# Antibody Fv designs against a Bacillota cadherin-like domain

The starting design is an antibody Fv set against a dystroglycan-type cadherin-like domain-containing protein from Bacillota.

Target sequence: MEKIEFISNDDKQLFENKGEPPVCEAPDETQPAYIGIPFSIDIIISDPDGEITEVEVVNFPPWASLNMLTELPAADAIASISGSPGPDDEGFYDMSIVATDNDGNQTTSSLKIKVTDYGFSDDPPGVA

Starting heavy chain (HC) and light chain (LC): VH: EVQLVESGGGLVQPGGSLRLSCAASGFTFSDYYMTWVRQAPGKGLEWVSVIYLKDFRLYADSVKGRFTISRHNSKNTLFLQMNSLRAEDTAVYYCARNDNVIGMDVWGQGTTVTVSS VL: DIQMTQSPSSLSASVGDRVTITCRASQSIDGFLNWYQQKPGKAPKLLIFAANYLQTGAPSRFSGSGSGTDFTLTISSLQPEDFATYYCQQWLGSLSGTFGQGTKLEIK

Computed backbone of the complex, before any changes:
Amino acid sequence: MEKIEFISNDDKQLFENKGEPPVCEAPDETQPAYIGIPFSIDIIISDPDGEITEVEVVNFPPWASLNMLTELPAADAIASISGSPGPDDEGFYDMSIVATDNDGNQTTSSLKIKVTDYGFSDDPPGVA
Amino acid sequence: EVQLVESGGGLVQPGGSLRLSCAASGFTFSDYYMTWVRQAPGKGLEWVSVIYLKDFRLYADSVKGRFTISRHNSKNTLFLQMNSLRAEDTAVYYCARNDNVIGMDVWGQGTTVTVSS
Amino acid sequence: DIQMTQSPSSLSASVGDRVTITCRASQSIDGFLNWYQQKPGKAPKLLIFAANYLQTGAPSRFSGSGSGTDFTLTISSLQPEDFATYYCQQWLGSLSGTFGQGTKLEIK
């Protein structure tokens, strides 16, 4: 007798599809980072009518990692993208942050980072 | 000369509002994050809020929903709108320019906010 | 929340002494640690950023060390103008950036 489940599933899916996707906020201008210096940038993620279940980064720089500062699942979360770029990491990075809620809705935000030399000295660092 | 000057502090009753201003000069204001830090009398430093280059903003939990940070890049001015003020908001409020790598390398001299009946 | 605990809360030392102030984080903050100096009645000044980089214009007698959870600010030869309160600050991905409670250094 499967008719009761079908009605319940249809009603659930219809109302859950009215749920809003998560909101992912990150700075939209290119963020500066520097060789050999710790870098960290904050990301704010929220779901107006549910909970965030997953945050993923696409095209992640090899020198960086995602740190969830809020234990998931949660209605509001803060995360960071952080790391210390090395001498070979100079360049531009354009990554995507993908947030997923408890209904499977997704939002994608762009984060851009430019890694350059900080310029502590024009002289070679090994000259002491 | 790089300079930050806060203004707008004063005496206010609990539940009242104040708007702090921070005037910047001597550097390209729009290239820096801007931060508010406060210090209660005889106490340590407490981070309050940051605004990124445009409008991405974060707040300390103690002020969320009551304080609003904003900036006018064309006028080199940072603001802090403080609503629903409480006695524990009594402090010297500093503005600082912030490079998210180096930190708060230039500070103003502060403006005093006193919340008292 | 990441809590920052400084030790000692205060100390007295003589000119010429080597002074060490410590800062401990409740969880790893890698190298996301700054040190500030605040003299009475003045705004704080940045001394050390990223745990061990000396800020431009700061005296070379100041140095920072540590990573993870344990950090140290060292003054190699204390001068009379070093009378101040020193604060560490972490900000590993949280712009609610946590300061230590401060260490008050008095010159004897």

Binder residues are marked HC or LC and numbered sequentially along each chain; unmarked residues are the target's. CDR-H2 lies over Glu25 to Glu29, Asp42 and Ile44, with HC Lys54 salt-bridged to Asp28. CDR-H3 rests on Tyr34, Ile37 and Tyr118. LC Phe32 covers Pro38 to Ser40, and the CDR-L3 backbone hydrogen-bonds to Ser40 and Asp42.

All structures and binding outcomes here are predictions, with no experiments behind them. Each design is built on, and compared with, the best design so far.

## Design 1: LC leucine 92 to threonine, LC serine 94 to threonine

Predicted binding is weaker. In CDR-L3, LC Thr92 loses leucine's marginal contacts, and LC Thr94 lacks serine's backbone hydrogen bond to Asp42. The HC Lys54 salt bridge also goes. Two branched side chains may distort the loop, and neither is kept.

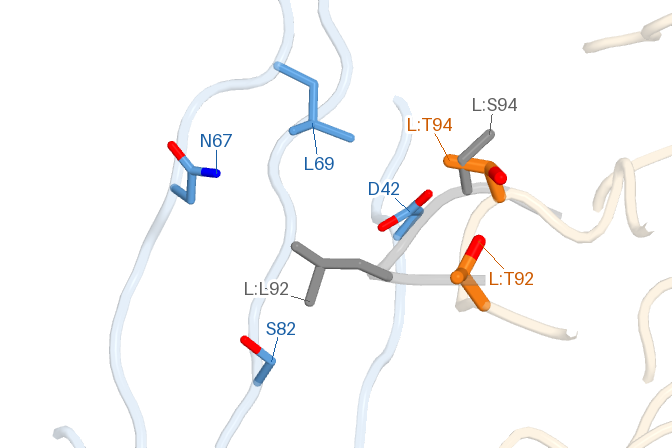
LC Thr92 and LC Thr94 with Asp42, Asn67, Leu69 and Ser82; old side chains are gray, new ones orange and target residues blue. Dashes in these pictures mark polar contacts in a single prediction; the text goes by what most predictions agree on, which may be fewer bonds.

## Design 2: LC phenylalanine 49 to tyrosine, LC tyrosine 53 to isoleucine

These mutations are predicted to impair binding. The binder shifts, and framework position LC 49 trades Phe120 for Pro125. In CDR-L2, LC Ile53 loses tyrosine's faint contact with Gly36. The starting design stays.

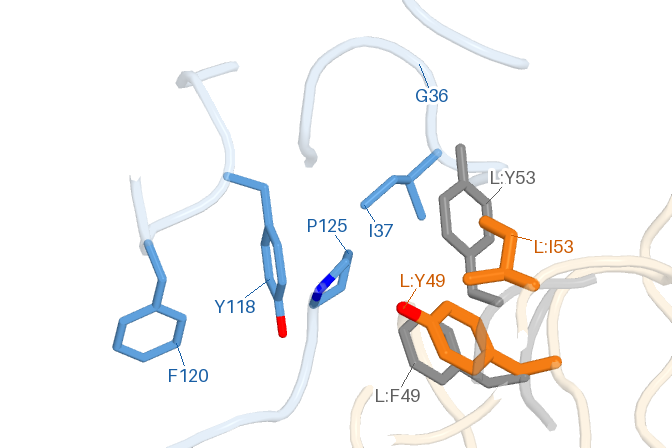
LC Tyr49 and LC Ile53 with Gly36, Ile37, Tyr118, Phe120 and Pro125.

## Design 3: HC aspartate 31 to lysine, HC aspartate 55 to glycine

The modelled interaction gets stronger. Neither aspartate held a steady contact, whereas HC Lys31 in CDR-H1 forms a salt bridge with Glu29. HC Gly55 makes no lasting contact, but removing negative charge near an acidic stretch plausibly helps. The binder repositions, moving HC Tyr52 from Pro27 and Ile41 onto Asp42 and Ile44. Both mutations carry forward.

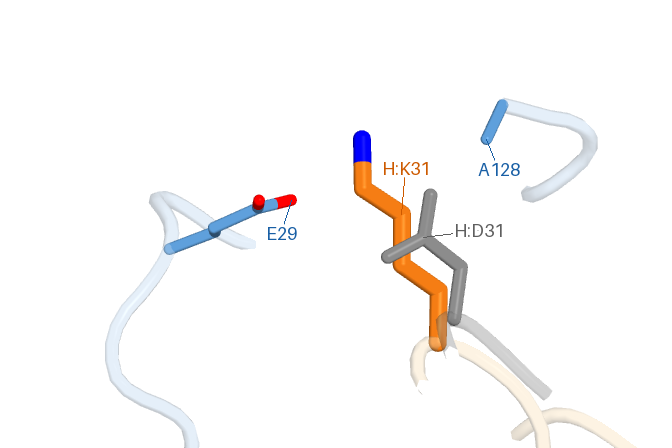
HC aspartate 31 to lysine with Glu29 and Ala128, the old binder overlaid on the new pose.

## Design 4: HC leucine 58 to tyrosine, LC tyrosine 53 to glutamine

This pair is predicted to destabilize the complex severely. HC Leu58 previously lay against Ile78, and LC Tyr53 against Ile37 and Tyr118. The new design has no reliable placement, so its contacts cannot explain the loss. It is dropped.

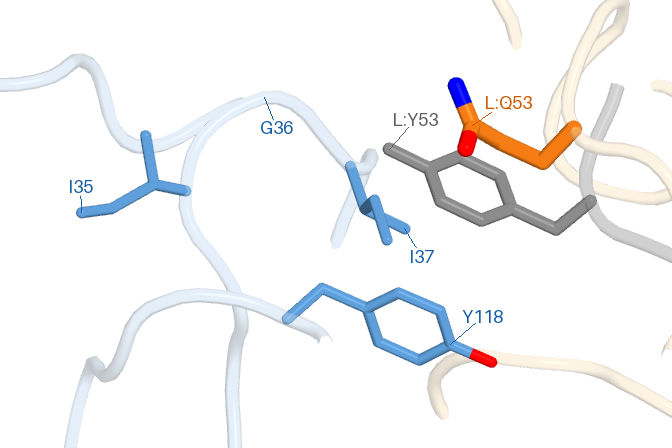
LC tyrosine 53 to glutamine with Ile35, Gly36, Ile37 and Tyr118.

## Design 5: HC leucine 58 to tyrosine, LC glycine 93 to serine

The combination is computed to be unfavorable. HC Tyr58 only grazes Ile78, suggesting that the ring fits less well than leucine. LC Ser93 turns a light touch into a hydrogen bond with Asp42, but HC Lys54 loses its bond to the Ala26 backbone. Design 3 stands.

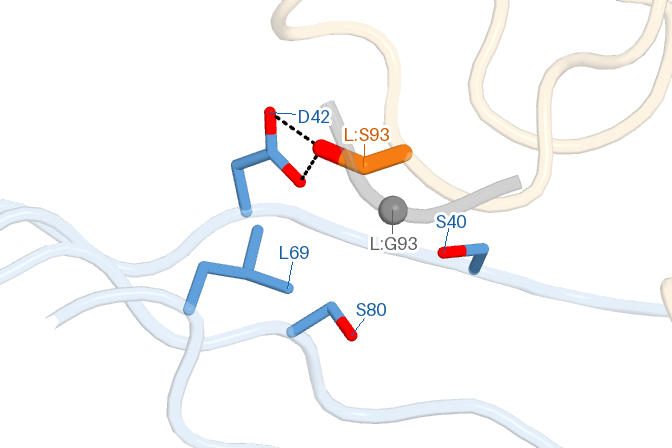
LC glycine 93 to serine with Ser40, Asp42, Leu69 and Ser80.

## Design 6: LC phenylalanine 32 to isoleucine, LC tyrosine 53 to phenylalanine

Predicted binding is essentially unchanged. LC Ile32 in CDR-L1 keeps Pro38 but releases Phe39 and Ser40, while LC Phe53 keeps Ile37 but releases Tyr118. Retaining those nonpolar contacts may be enough. Neither mutation is adopted.

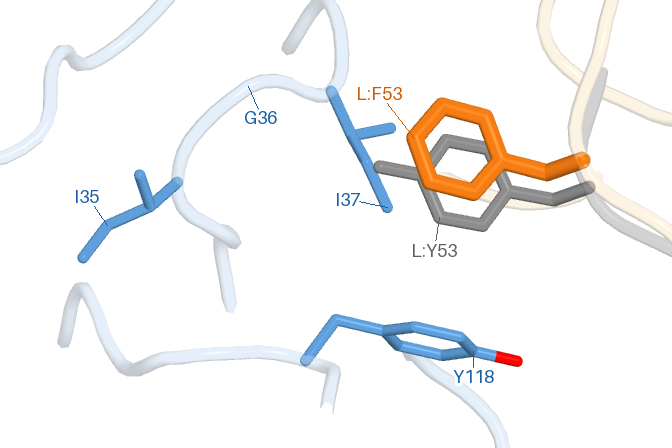
LC tyrosine 53 to phenylalanine with Ile35, Gly36, Ile37 and Tyr118.

## Design 7: HC tyrosine 33 to proline, HC phenylalanine 56 to serine

The modelled interaction gets much weaker. HC Ser56 gives up phenylalanine's contact with Ile78, keeps Ile44 and hydrogen-bonds to Glu25 through both backbone and hydroxyl. HC Pro33 loses slight contacts with Pro27 and Ile41, and the binder moves. Proline may strain CDR-H1; the pair is discarded.

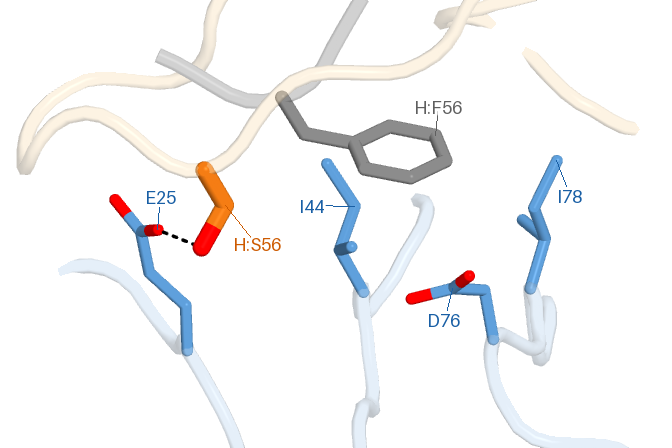
HC phenylalanine 56 to serine with Glu25, Ile44, Asp76 and Ile78.

## Design 8: HC phenylalanine 56 to serine, LC serine 94 to proline

Predicted binding is again far weaker. HC Ser56 makes the same Glu25 bonds in a shifted complex. LC Pro94 still brushes Asp42 but no longer Leu69. That small difference explains little, though proline could restrict CDR-L3. Design 3 remains the base.

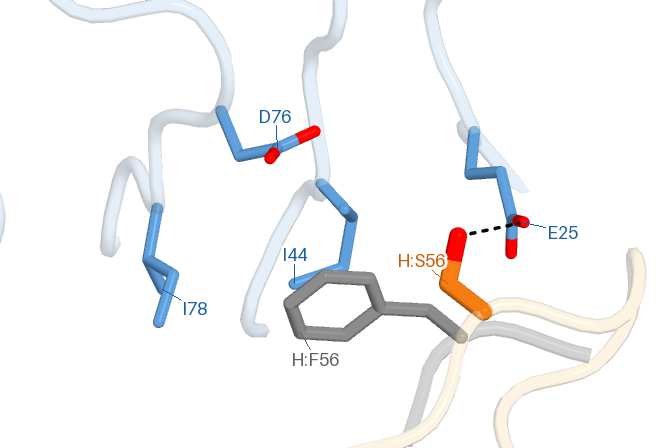
HC phenylalanine 56 to serine with Glu25, Ile44, Asp76 and Ile78.

## Design 9: HC isoleucine 102 to lysine, LC serine 94 to proline

Together these are predicted to destabilize the complex. HC Ile102 in CDR-H3 nestled against Pro124 and Pro125, a nonpolar surface probably ill-suited to lysine, which merely skims Tyr118. LC Pro94 again only brushes Asp42, and HC Lys54 loses its bonds to Ala26 and Asp28. Both are dropped.

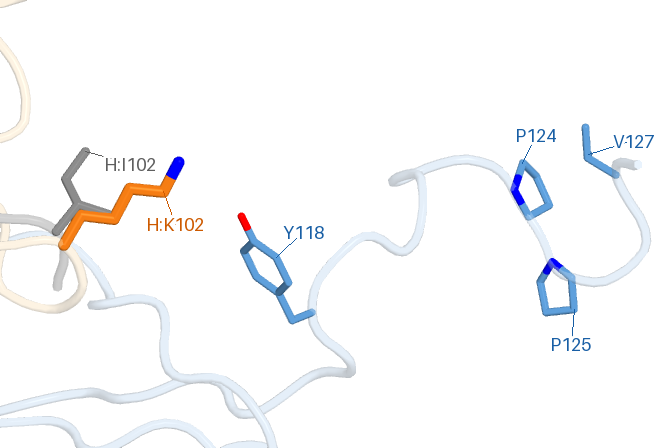
HC isoleucine 102 to lysine with Tyr118, Pro124, Pro125 and Val127.

## Design 10: HC phenylalanine 56 to serine, LC leucine 95 to tyrosine

This pairing is predicted to improve binding. HC Ser56 again bonds to Glu25, now joined by the backbones of HC Leu53 and HC Gly55, cradling the carboxylate. Where leucine hardly reached Asp42, LC Tyr95 lies against it, binds it through its backbone and also hydrogen-bonds to the Ser40 backbone. Given designs 7 and 8, the serine's value seems to depend on the accompanying mutation. This becomes the best design so far.

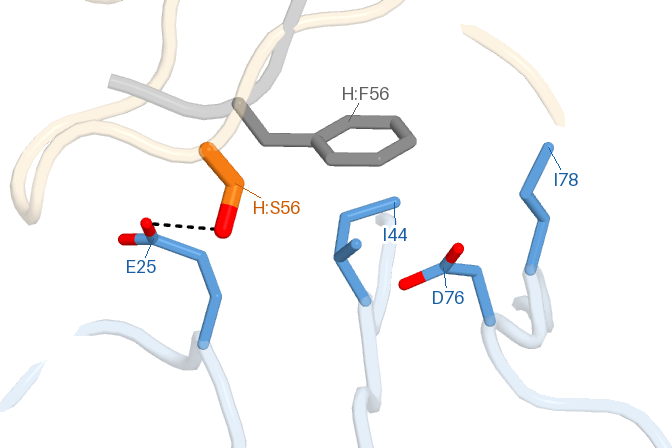
HC phenylalanine 56 to serine with Glu25, Ile44, Asp76 and Ile78.

## Design 11: HC lysine 54 to arginine, LC tyrosine 53 to asparagine

The result is computed to be strongly unfavorable. HC Arg54 preserves the Asp28 salt bridge but loses the Ala26 bond. Small, polar LC Asn53 leaves Tyr118 and scarcely meets Ile37. The binder shifts, and HC Gly55 releases Glu25. Design 10 stays.

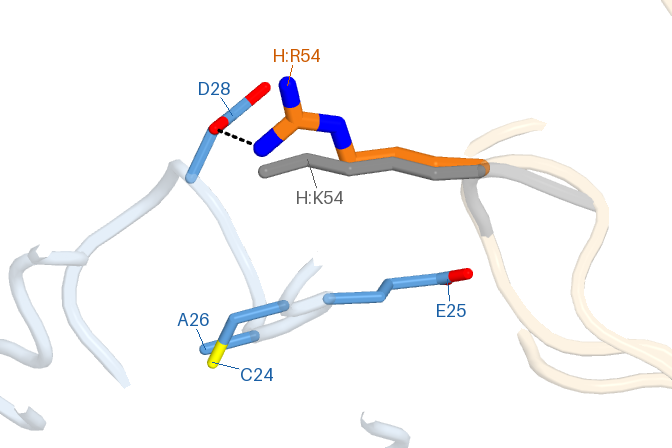
HC lysine 54 to arginine with Cys24, Glu25, Ala26 and Asp28.

## Design 12: HC lysine 31 to asparagine, LC phenylalanine 32 to tyrosine

These mutations are predicted to impair binding greatly. LC Tyr32 retains the ring's contacts and adds a hydrogen bond to the Phe39 backbone. Neutral HC Asn31, however, forfeits the Glu29 salt bridge, and HC Gly55 loses Glu25. The missing charge is a likely cause, and neither mutation is kept.

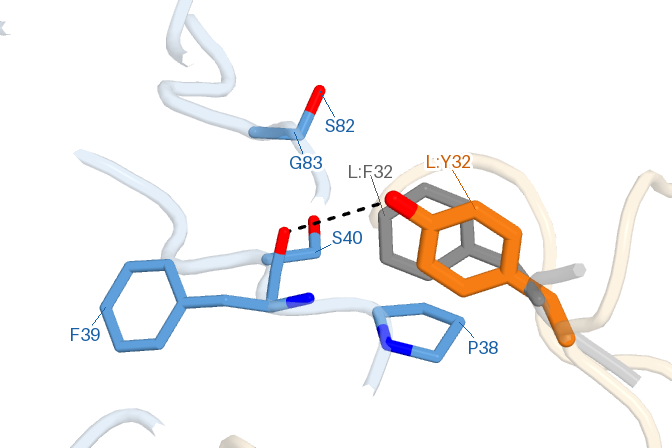
LC phenylalanine 32 to tyrosine with Pro38, Phe39, Ser40, Ser82 and Gly83.

## Design 13: LC tyrosine 53 to histidine, LC glycine 93 to serine

Predicted binding falls sharply. LC His53 holds Ile37 but not Tyr118. LC Ser93 settles on Leu69, and its neighbors gain hydrogen bonds to Ser40 and Asp42. Meanwhile CDR-H2 loses packing on Glu25 and Ile44, which may outweigh those gains. Design 10 is retained.

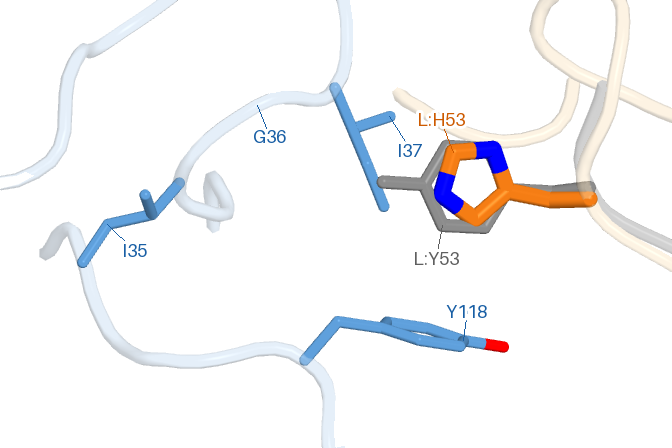
LC tyrosine 53 to histidine with Ile35, Gly36, Ile37 and Tyr118.

## Design 14: HC tyrosine 32 to asparagine, LC tyrosine 53 to isoleucine

The modelled interaction becomes far weaker. Removing the two rings costs HC 32 its contact with Val127 and LC 53 its contact with Tyr118, though Ile37 stays covered. CDR-L3 gains backbone bonds, but HC Leu53 releases Glu25 and LC Tyr95 releases Ser40. Both tyrosines stay.

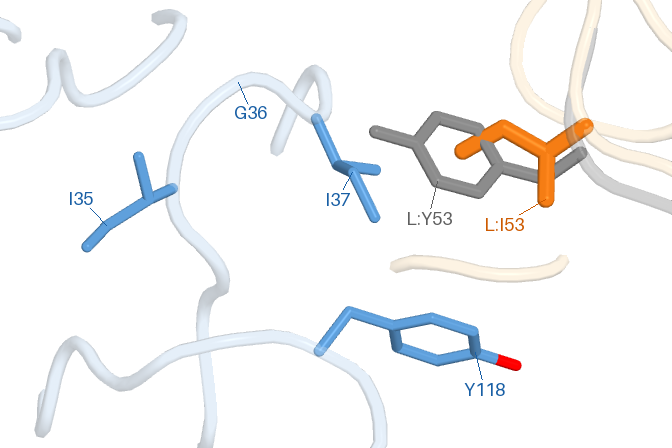
LC tyrosine 53 to isoleucine with Ile35, Gly36, Ile37 and Tyr118.

## Design 15: LC leucine 92 to methionine, LC glycine 97 to threonine

This pair is predicted to stabilize the complex. Neither position contacts the target steadily, before or after. Nearby LC Tyr95 gains Ile78 and loses its Ser40 bond, so the effect may come indirectly through the shape of CDR-L3. Both mutations are kept.

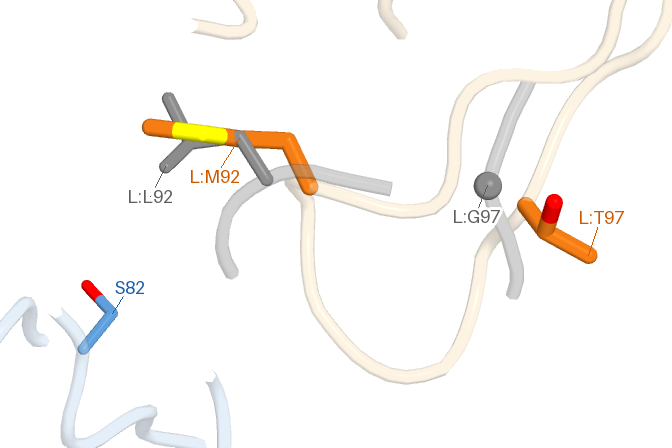
LC Met92 and LC Thr97 with Ser82.

## The resulting design

Design 15 is the best overall, with a confidently modelled interface and much stronger predicted binding than the start. It carries HC Lys31, HC Gly55, HC Ser56, LC Met92, LC Tyr95 and LC Thr97.

Final sequences: VH: EVQLVESGGGLVQPGGSLRLSCAASGFTFSKYYMTWVRQAPGKGLEWVSVIYLKGSRLYADSVKGRFTISRHNSKNTLFLQMNSLRAEDTAVYYCARNDNVIGMDVWGQGTTVTVSS VL: DIQMTQSPSSLSASVGDRVTITCRASQSIDGFLNWYQQKPGKAPKLLIFAANYLQTGAPSRFSGSGSGTDFTLTISSLQPEDFATYYCQQWMGSYSTTFGQGTKLEIK

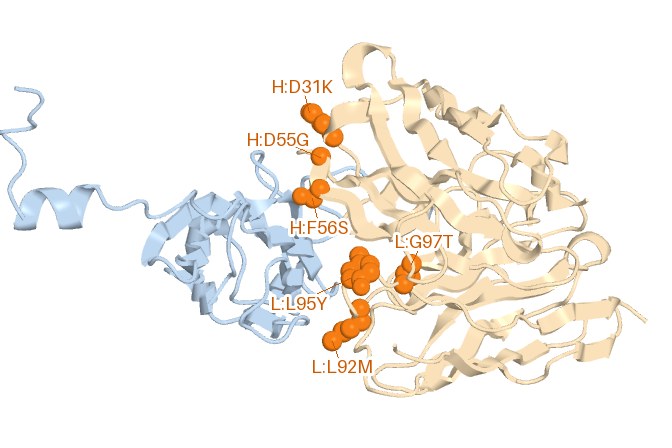
The final complex, target pale blue and binder pale orange, with side chains changed from the start as orange spheres.

## What this target wants

Because mutations come in pairs, individual contributions are inferred. The predictions favor positive charge facing the acidic loop: HC Lys31 for Glu29 and HC Lys54 for Asp28. They also favor small residues at HC 55 and HC 56, in a turn whose backbone and serine hydroxyl hydrogen-bond to Glu25, here alongside LC Tyr95.

Around this polar core, the models favor aromatic or aliphatic cover: HC Tyr52 on Asp42 and Ile44, HC Leu58 and LC Tyr95 on Ile78, HC Val101 on Pro32 and Tyr34, and LC Phe32 on Pro38. HC Asn100 adds a hydrogen bond to Gln31. LC 53, over Ile37, appears to need tyrosine or phenylalanine, since every design with another residue there fares worse.

The predictions argue against proline at HC 33 or LC 94, tyrosine at HC 58, lysine at HC 102 and serine at LC 93. Extra hydrogen bonds elsewhere do not appear to compensate for loosening the hold on Glu25 to Glu29.